The target was an archaeal peroxiredoxin.

Target sequence: MGEKGISIVISTGTEEKMVMLGVLSQTAVNLGMPLRVFITGTAIPLFLKDGYTKQPVVPAGFEGFMKELREGLIKVKFQGWHELLQNSVKDGDAKVYACSLMSSALNLQKKDFDPIVEDIVGATNFMIQSAENQIIML

Starting minibinder sequence: GEERKKEVRAKIRRFVKFLAFMGKFGVSDEAYKYMLTRMMRIARANGISDDEFKKLAKETFKEAGFDKPNLDEILDEVLKQ

All structures and binding changes described here were computed, and none was checked by experiment.

The first design paired F15Y and F21Y in the binder's first helix, and it underperformed the starting baseline in silico. Y15 added a hydrogen bond to the backbone of target D91. Y21 bonded to the backbones of target V76 and F78, while its packing shifted from V76 to K77. The new bonds may not have repaid the cost of taking the hydroxyls out of water, though neither mutation was tested alone.

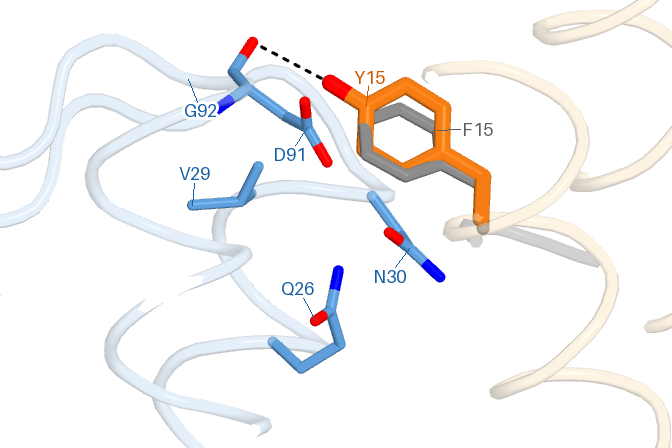
F15Y beside target V29, N30 and D91, with the old side chain in gray, the new one in orange and target residues in blue. The close-ups each come from a single predicted structure, whose polar contacts are dashed; the text goes by what most predictions agree on, which may be fewer bonds.

With F21E, predicted affinity decreased. The phenylalanine had rested against target V76 and F78, whereas glutamate left both and contacted Q79. A charged side chain was probably a poor substitute for a ring covering this hydrophobic patch.

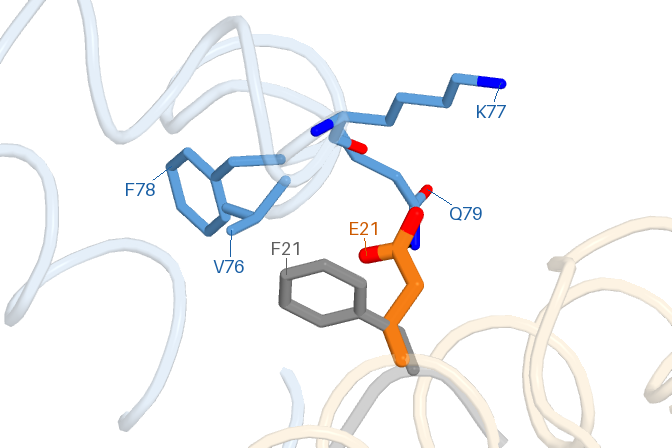
F21E with target V76, K77, F78 and Q79.

Combining F15T with M35W, in the second helix, brought a large predicted loss. F15 had touched target V29, N30 and D91, but the smaller threonine kept only N30 and lost the backbone hydrogen bond to it. M35 had spanned target N30 and L31, while tryptophan reached only L31. Both mutations thinned the contacts around N30, so either could have been responsible.

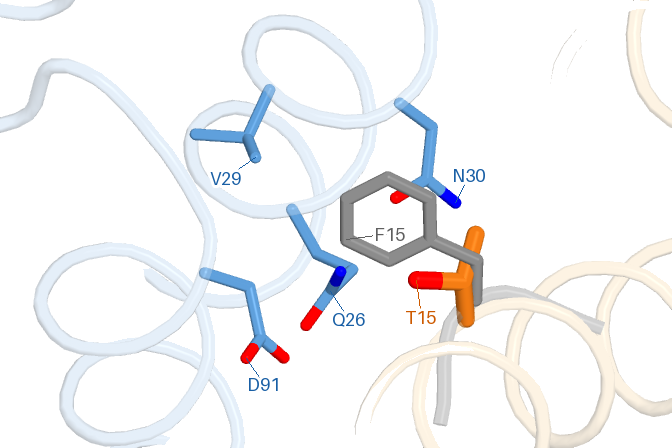
F15T with target Q26, V29, N30 and D91.

M39R, farther along the second helix, was expected to hurt binding. Methionine had only grazed target N30, and arginine did little more, brushing V29 and N30. Meanwhile, binder M35 lost its packing against N30. The design seemed to give up a useful contact while adding a charge with no partner.

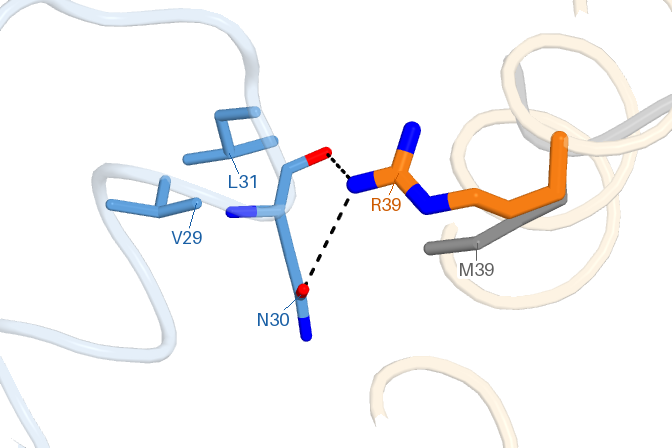
M39R near target V29, N30 and L31.

A design carrying K17H and R38Y underperformed in silico. In the first helix, histidine retained little of the lysine's contact with target Q79. In the second, tyrosine lay against target N30 and G32 but lacked the arginine's hydrogen bonds to the N30 and L31 backbones. Binder M35 also lost contact with N30. The effects of the two mutations could not be separated.

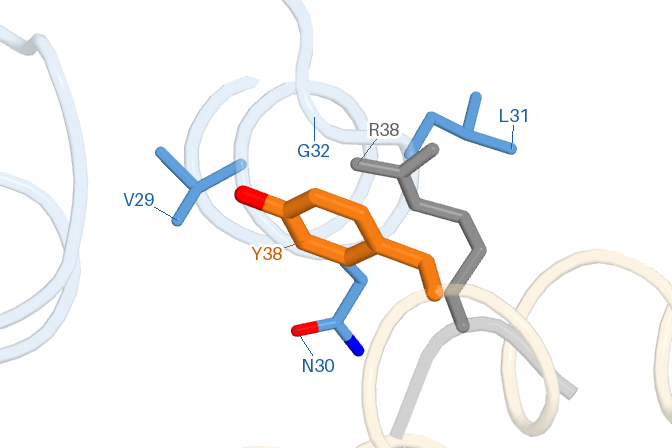
R38Y alongside target V29, N30, L31 and G32.

R14K, in the first helix, produced a predicted loss. Lysine preserved the salt bridge to target D91 and still sat near the like charge of target K90, but it lost the arginine's packing against N87 and K90. Positive charge alone was apparently not enough, and the broad guanidinium group likely supplied useful contact surface.

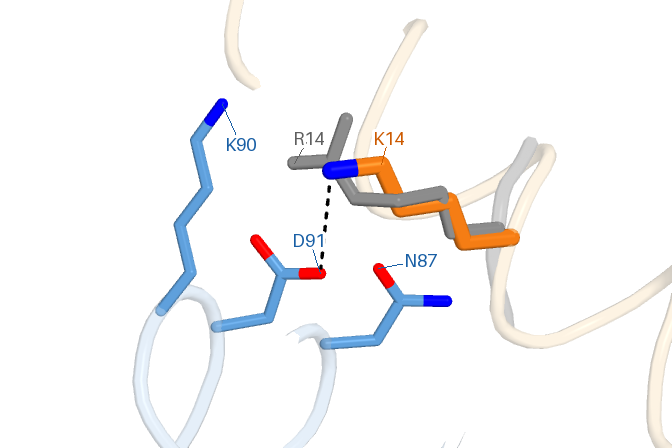
R14K with target N87, K90 and D91.

With R14H at the same position, predicted affinity decreased sharply. Histidine still touched target N87, but it lost K90 and made a hydrogen bond to D91 in place of the salt bridge. Histidine is shorter and mostly neutral, so the comparison with lysine suggested that pairing a charge with D91 mattered considerably.

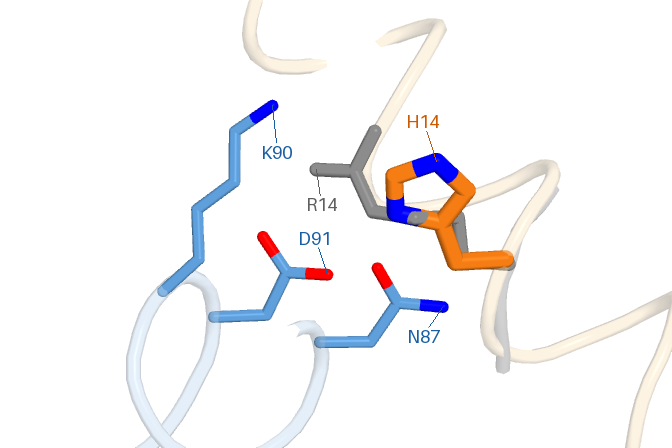
R14H with target N87, K90 and D91.

Y34K, in the second helix, produced a predicted gain and became the baseline. Lysine contacted target L31, as tyrosine had. Binder R38 picked up target G32 but lost its hydrogen bond to the N30 backbone, and binder F15 slipped away from target V29 and D91. These contacts did not readily explain the improvement.

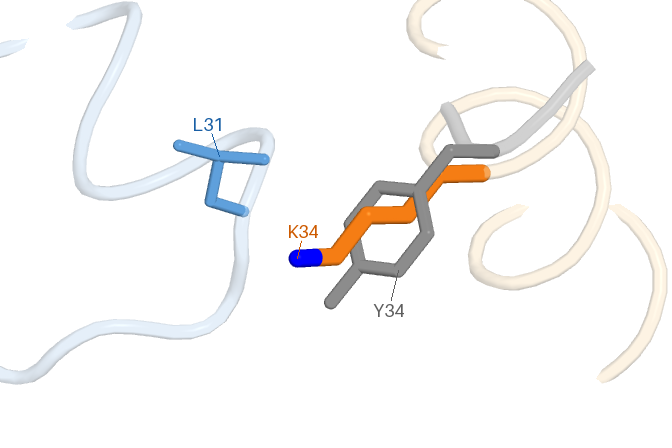
Y34K next to target L31.

On the Y34K baseline, K11Y was expected to hurt binding badly. This first-helix lysine had leaned against target D91 and donated a hydrogen bond to its backbone. With tyrosine, the binder could not be placed reliably, leaving its new contacts unknown. A flexible, positive side chain plausibly suited the acidic neighbor better than a bulky ring.

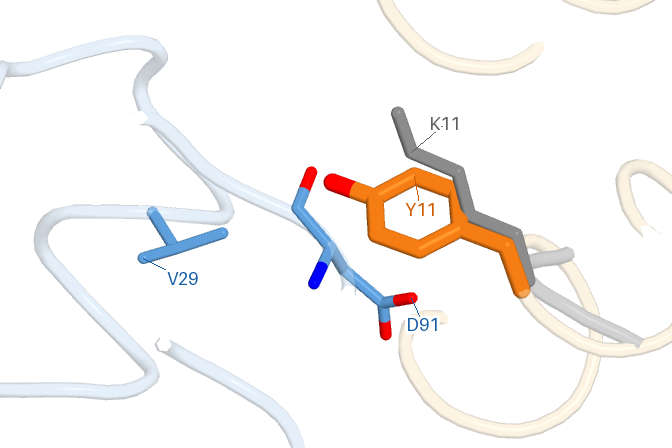
K11Y laid onto the earlier design's pose, with target V29 and D91.

Pairing R14K with K24V, both in the first helix, gave a large predicted loss. K14 again held the salt bridge to target D91 without packing against N87 or K90. V24 lost the lysine's faint contact with target V76, and binder M22 came away from target V23. R14K alone had cost less, hinting that K24V added to the damage, although the baselines differed.

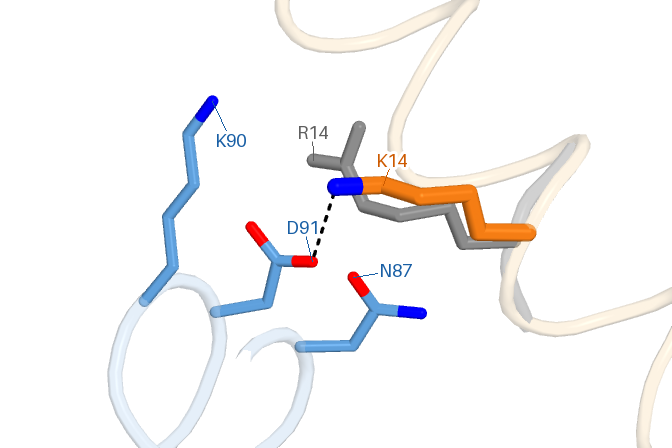
R14K from the paired design, with target N87, K90 and D91.

R38H outperformed the baseline in silico and was carried forward with Y34K. Where arginine had been resting against target G32, histidine packed against both L31 and G32. Binder F15 recovered its contacts with target V29 and D91 and its backbone hydrogen bond to N30, although binder K11 lost its bond to the D91 backbone. The compact ring may have fitted more comfortably where the target helix ended in a loop.

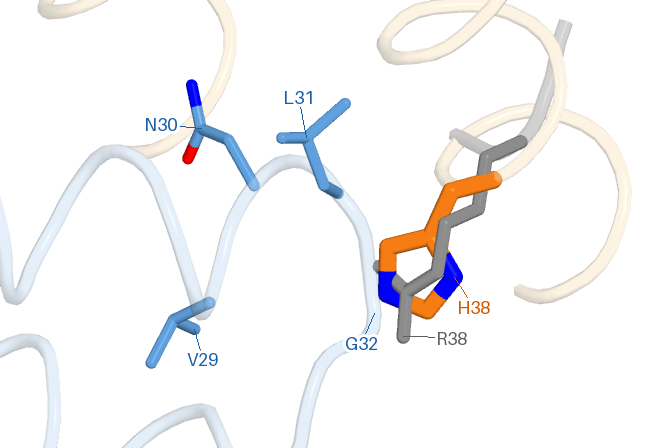
R38H alongside target V29, N30, L31 and G32.

When F15Y and F18S were introduced together, predicted affinity decreased steeply. In the baseline, F15 had covered target V29, N30 and D91, while F18, a helical turn away, had nestled among target V23, Q26, T27 and L84. No trustworthy arrangement emerged for the variant. Serine would probably leave the F18 site unfilled, but that mutation was never isolated.

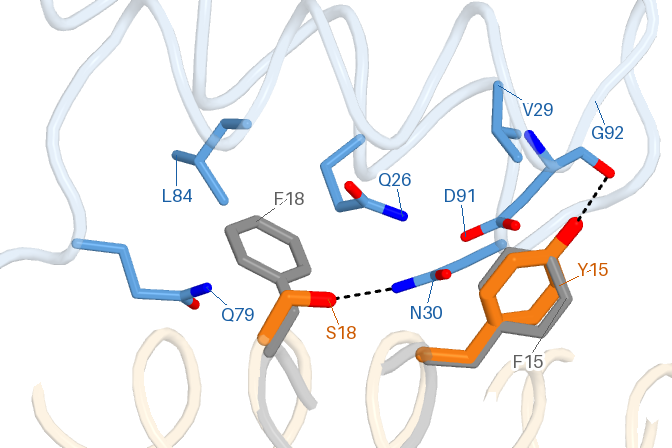
F15Y and F18S with target residues including Q26, V29, N30, L84 and D91.

F15D led to a predicted loss. Aspartate kept the backbone hydrogen bond to target N30 and added a bond to Q26, but it gave up the ring's packing and put a negative charge near target D91. Elsewhere, binder K11 regained its bond to the D91 backbone and binder M39 settled against N30. Repulsion and lost packing likely outweighed these additions.

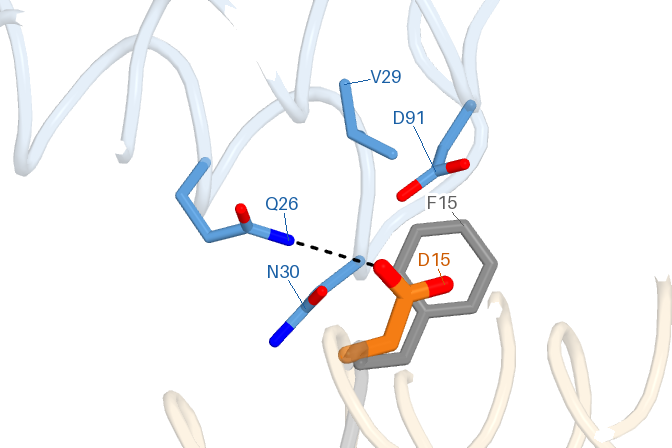
F15D with target Q26, V29, N30 and D91.

With F15L and V16A together, predicted affinity increased, and both joined the baseline. Leucine kept the packing and backbone hydrogen bond with target N30 while letting go of V29 and D91. Binder H38 gained a hydrogen bond to the backbone of target V29. Position 16 had no persistent target contact before or after. Leucine and alanine both favor helices and may have steadied the first one, but the credit belonged to the pair.

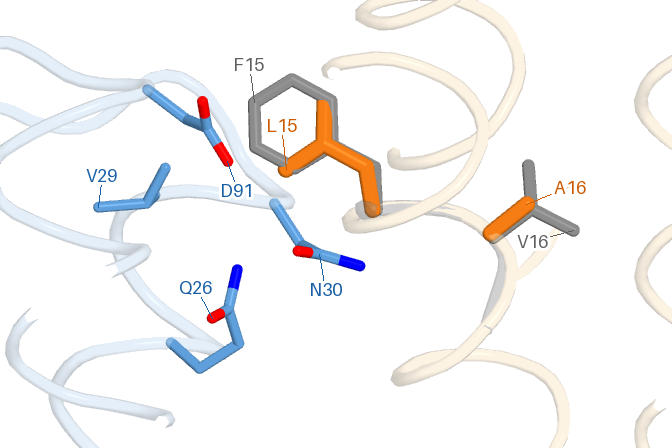
F15L and V16A with target Q26, V29, N30 and D91.

A design combining M22E and M39R heavily underperformed this baseline in silico. In the first helix, glutamate kept only a trace of the methionine's contact with target V23, and binder F18 lost V23 too. R39 bonded to the backbone of target D91, while binder L15 lost its backbone bond to N30. New packing by binder R14 on D91 and binder K34 on target L31 did not compensate. Placing a charge beside hydrophobic V23 was a plausible cause, though M39R had also been unfavorable alone.

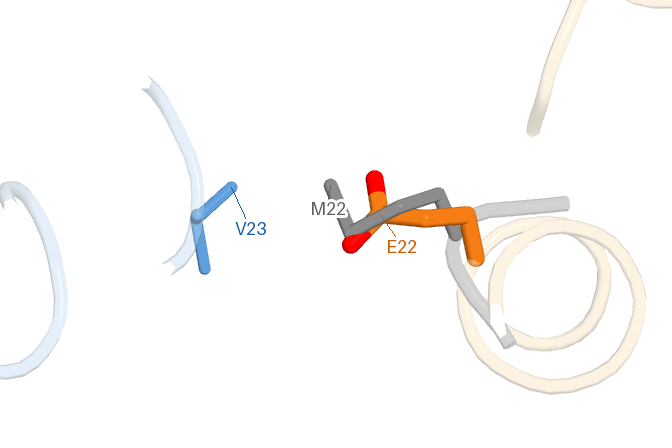
M22E next to target V23.

K11N caused a large predicted loss. By now the lysine lay against target D91 without its earlier hydrogen bond, yet swapping it for asparagine left the binder's placement uncertain. As with tyrosine, the result suggested that this position depended on lysine's flexible reach, its positive charge or both.

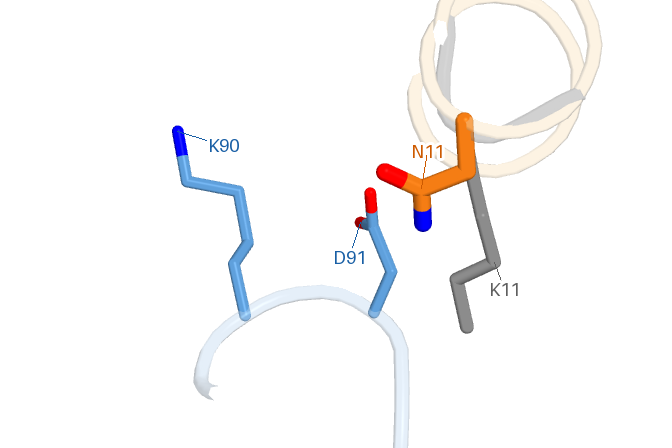
K11N laid onto the earlier design's pose, with target K90 and D91.

L15R was expected to hurt binding. Arginine retained the contacts with target N30, added packing against V29 and formed hydrogen bonds to the V29 and D91 backbones. However, binder H38 lost its own bond to V29 and its packing against target N30 and L31. The long side chain appeared to gain its contacts at the expense of the neighboring helix.

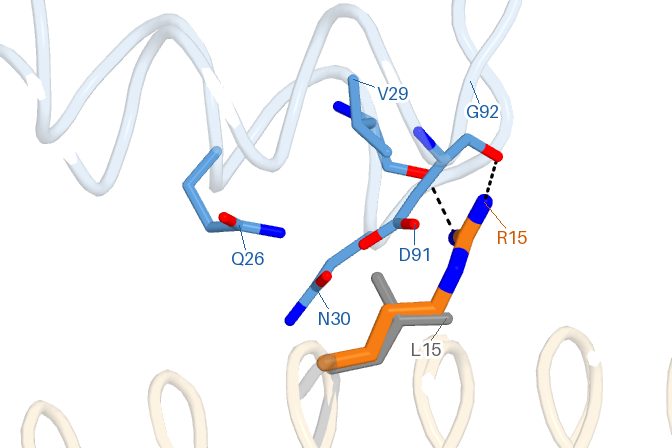
L15R with target Q26, V29, N30, D91 and G92.

K17N left predicted affinity about the same and was not kept. The shorter asparagine only skimmed target Q79, against which lysine had packed, so that contact probably contributed little.

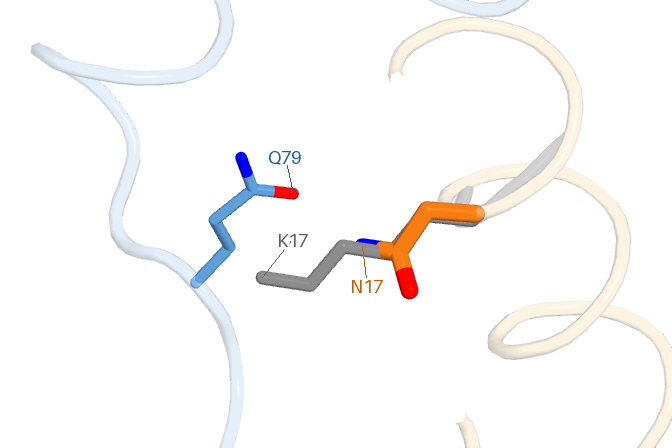
K17N next to target Q79.

I42L, in the second helix, performed on a par with the baseline in silico and was not adopted. Neither side chain made lasting contact with the target, consistent with a conservative swap away from the interface.

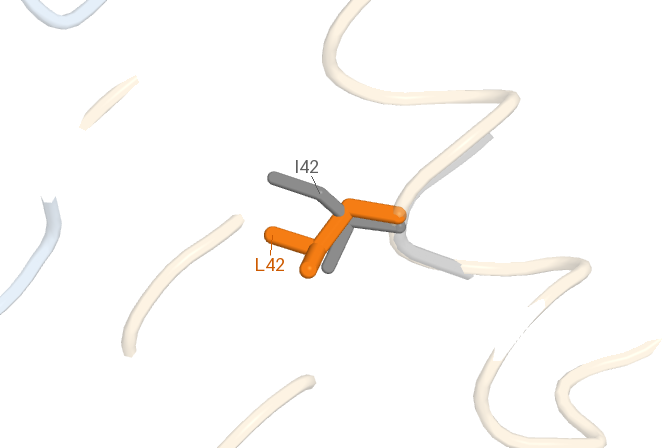
I42L, with no target residue close enough to be drawn.

The best design overall carried F15L, V16A, Y34K and R38H. It showed a large predicted gain over the start, and its interface was modelled with confidence.

Final sequence: GEERKKEVRAKIRRLAKFLAFMGKFGVSDEAYKKMLTHMMRIARANGISDDEFKKLAKETFKEAGFDKPNLDEILDEVLKQ

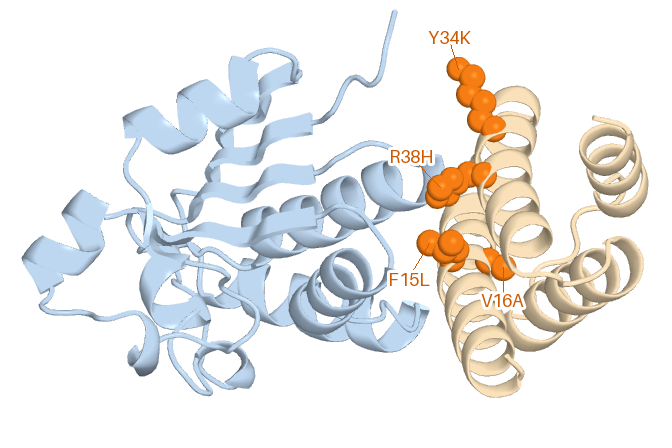
The final complex, with the target in pale blue, the binder in pale orange and the side chains that differ from the start as orange spheres.

Taken together, the predictions favored long, positive side chains facing target D91: lysine at binder position 11 and arginine at 14, where it combined a salt bridge with packing against target N87. They also favored a hydrophobic face on the first helix, with F18 among target V23, Q26, T27 and L84, M22 on target V23, and F21 over target V76 and F78. Binder F25 touched V76 as well but was never varied.

Around target V29 to G32, the preferred combination was leucine at binder position 15, introduced with alanine at 16, plus methionine at 35 and histidine at 38. Lysine was preferred to tyrosine at 34 for unclear reasons, while positions 17 and 42 tolerated asparagine and leucine, respectively.

The predictions argued against replacing binder K11 or R14, putting a charge at 15 or arginine at 39, and making the hydrophobic face more polar. Extra hydrogen bonds were a poor guide on their own, since several designs gained them, lost packing and ended with lower predicted affinity.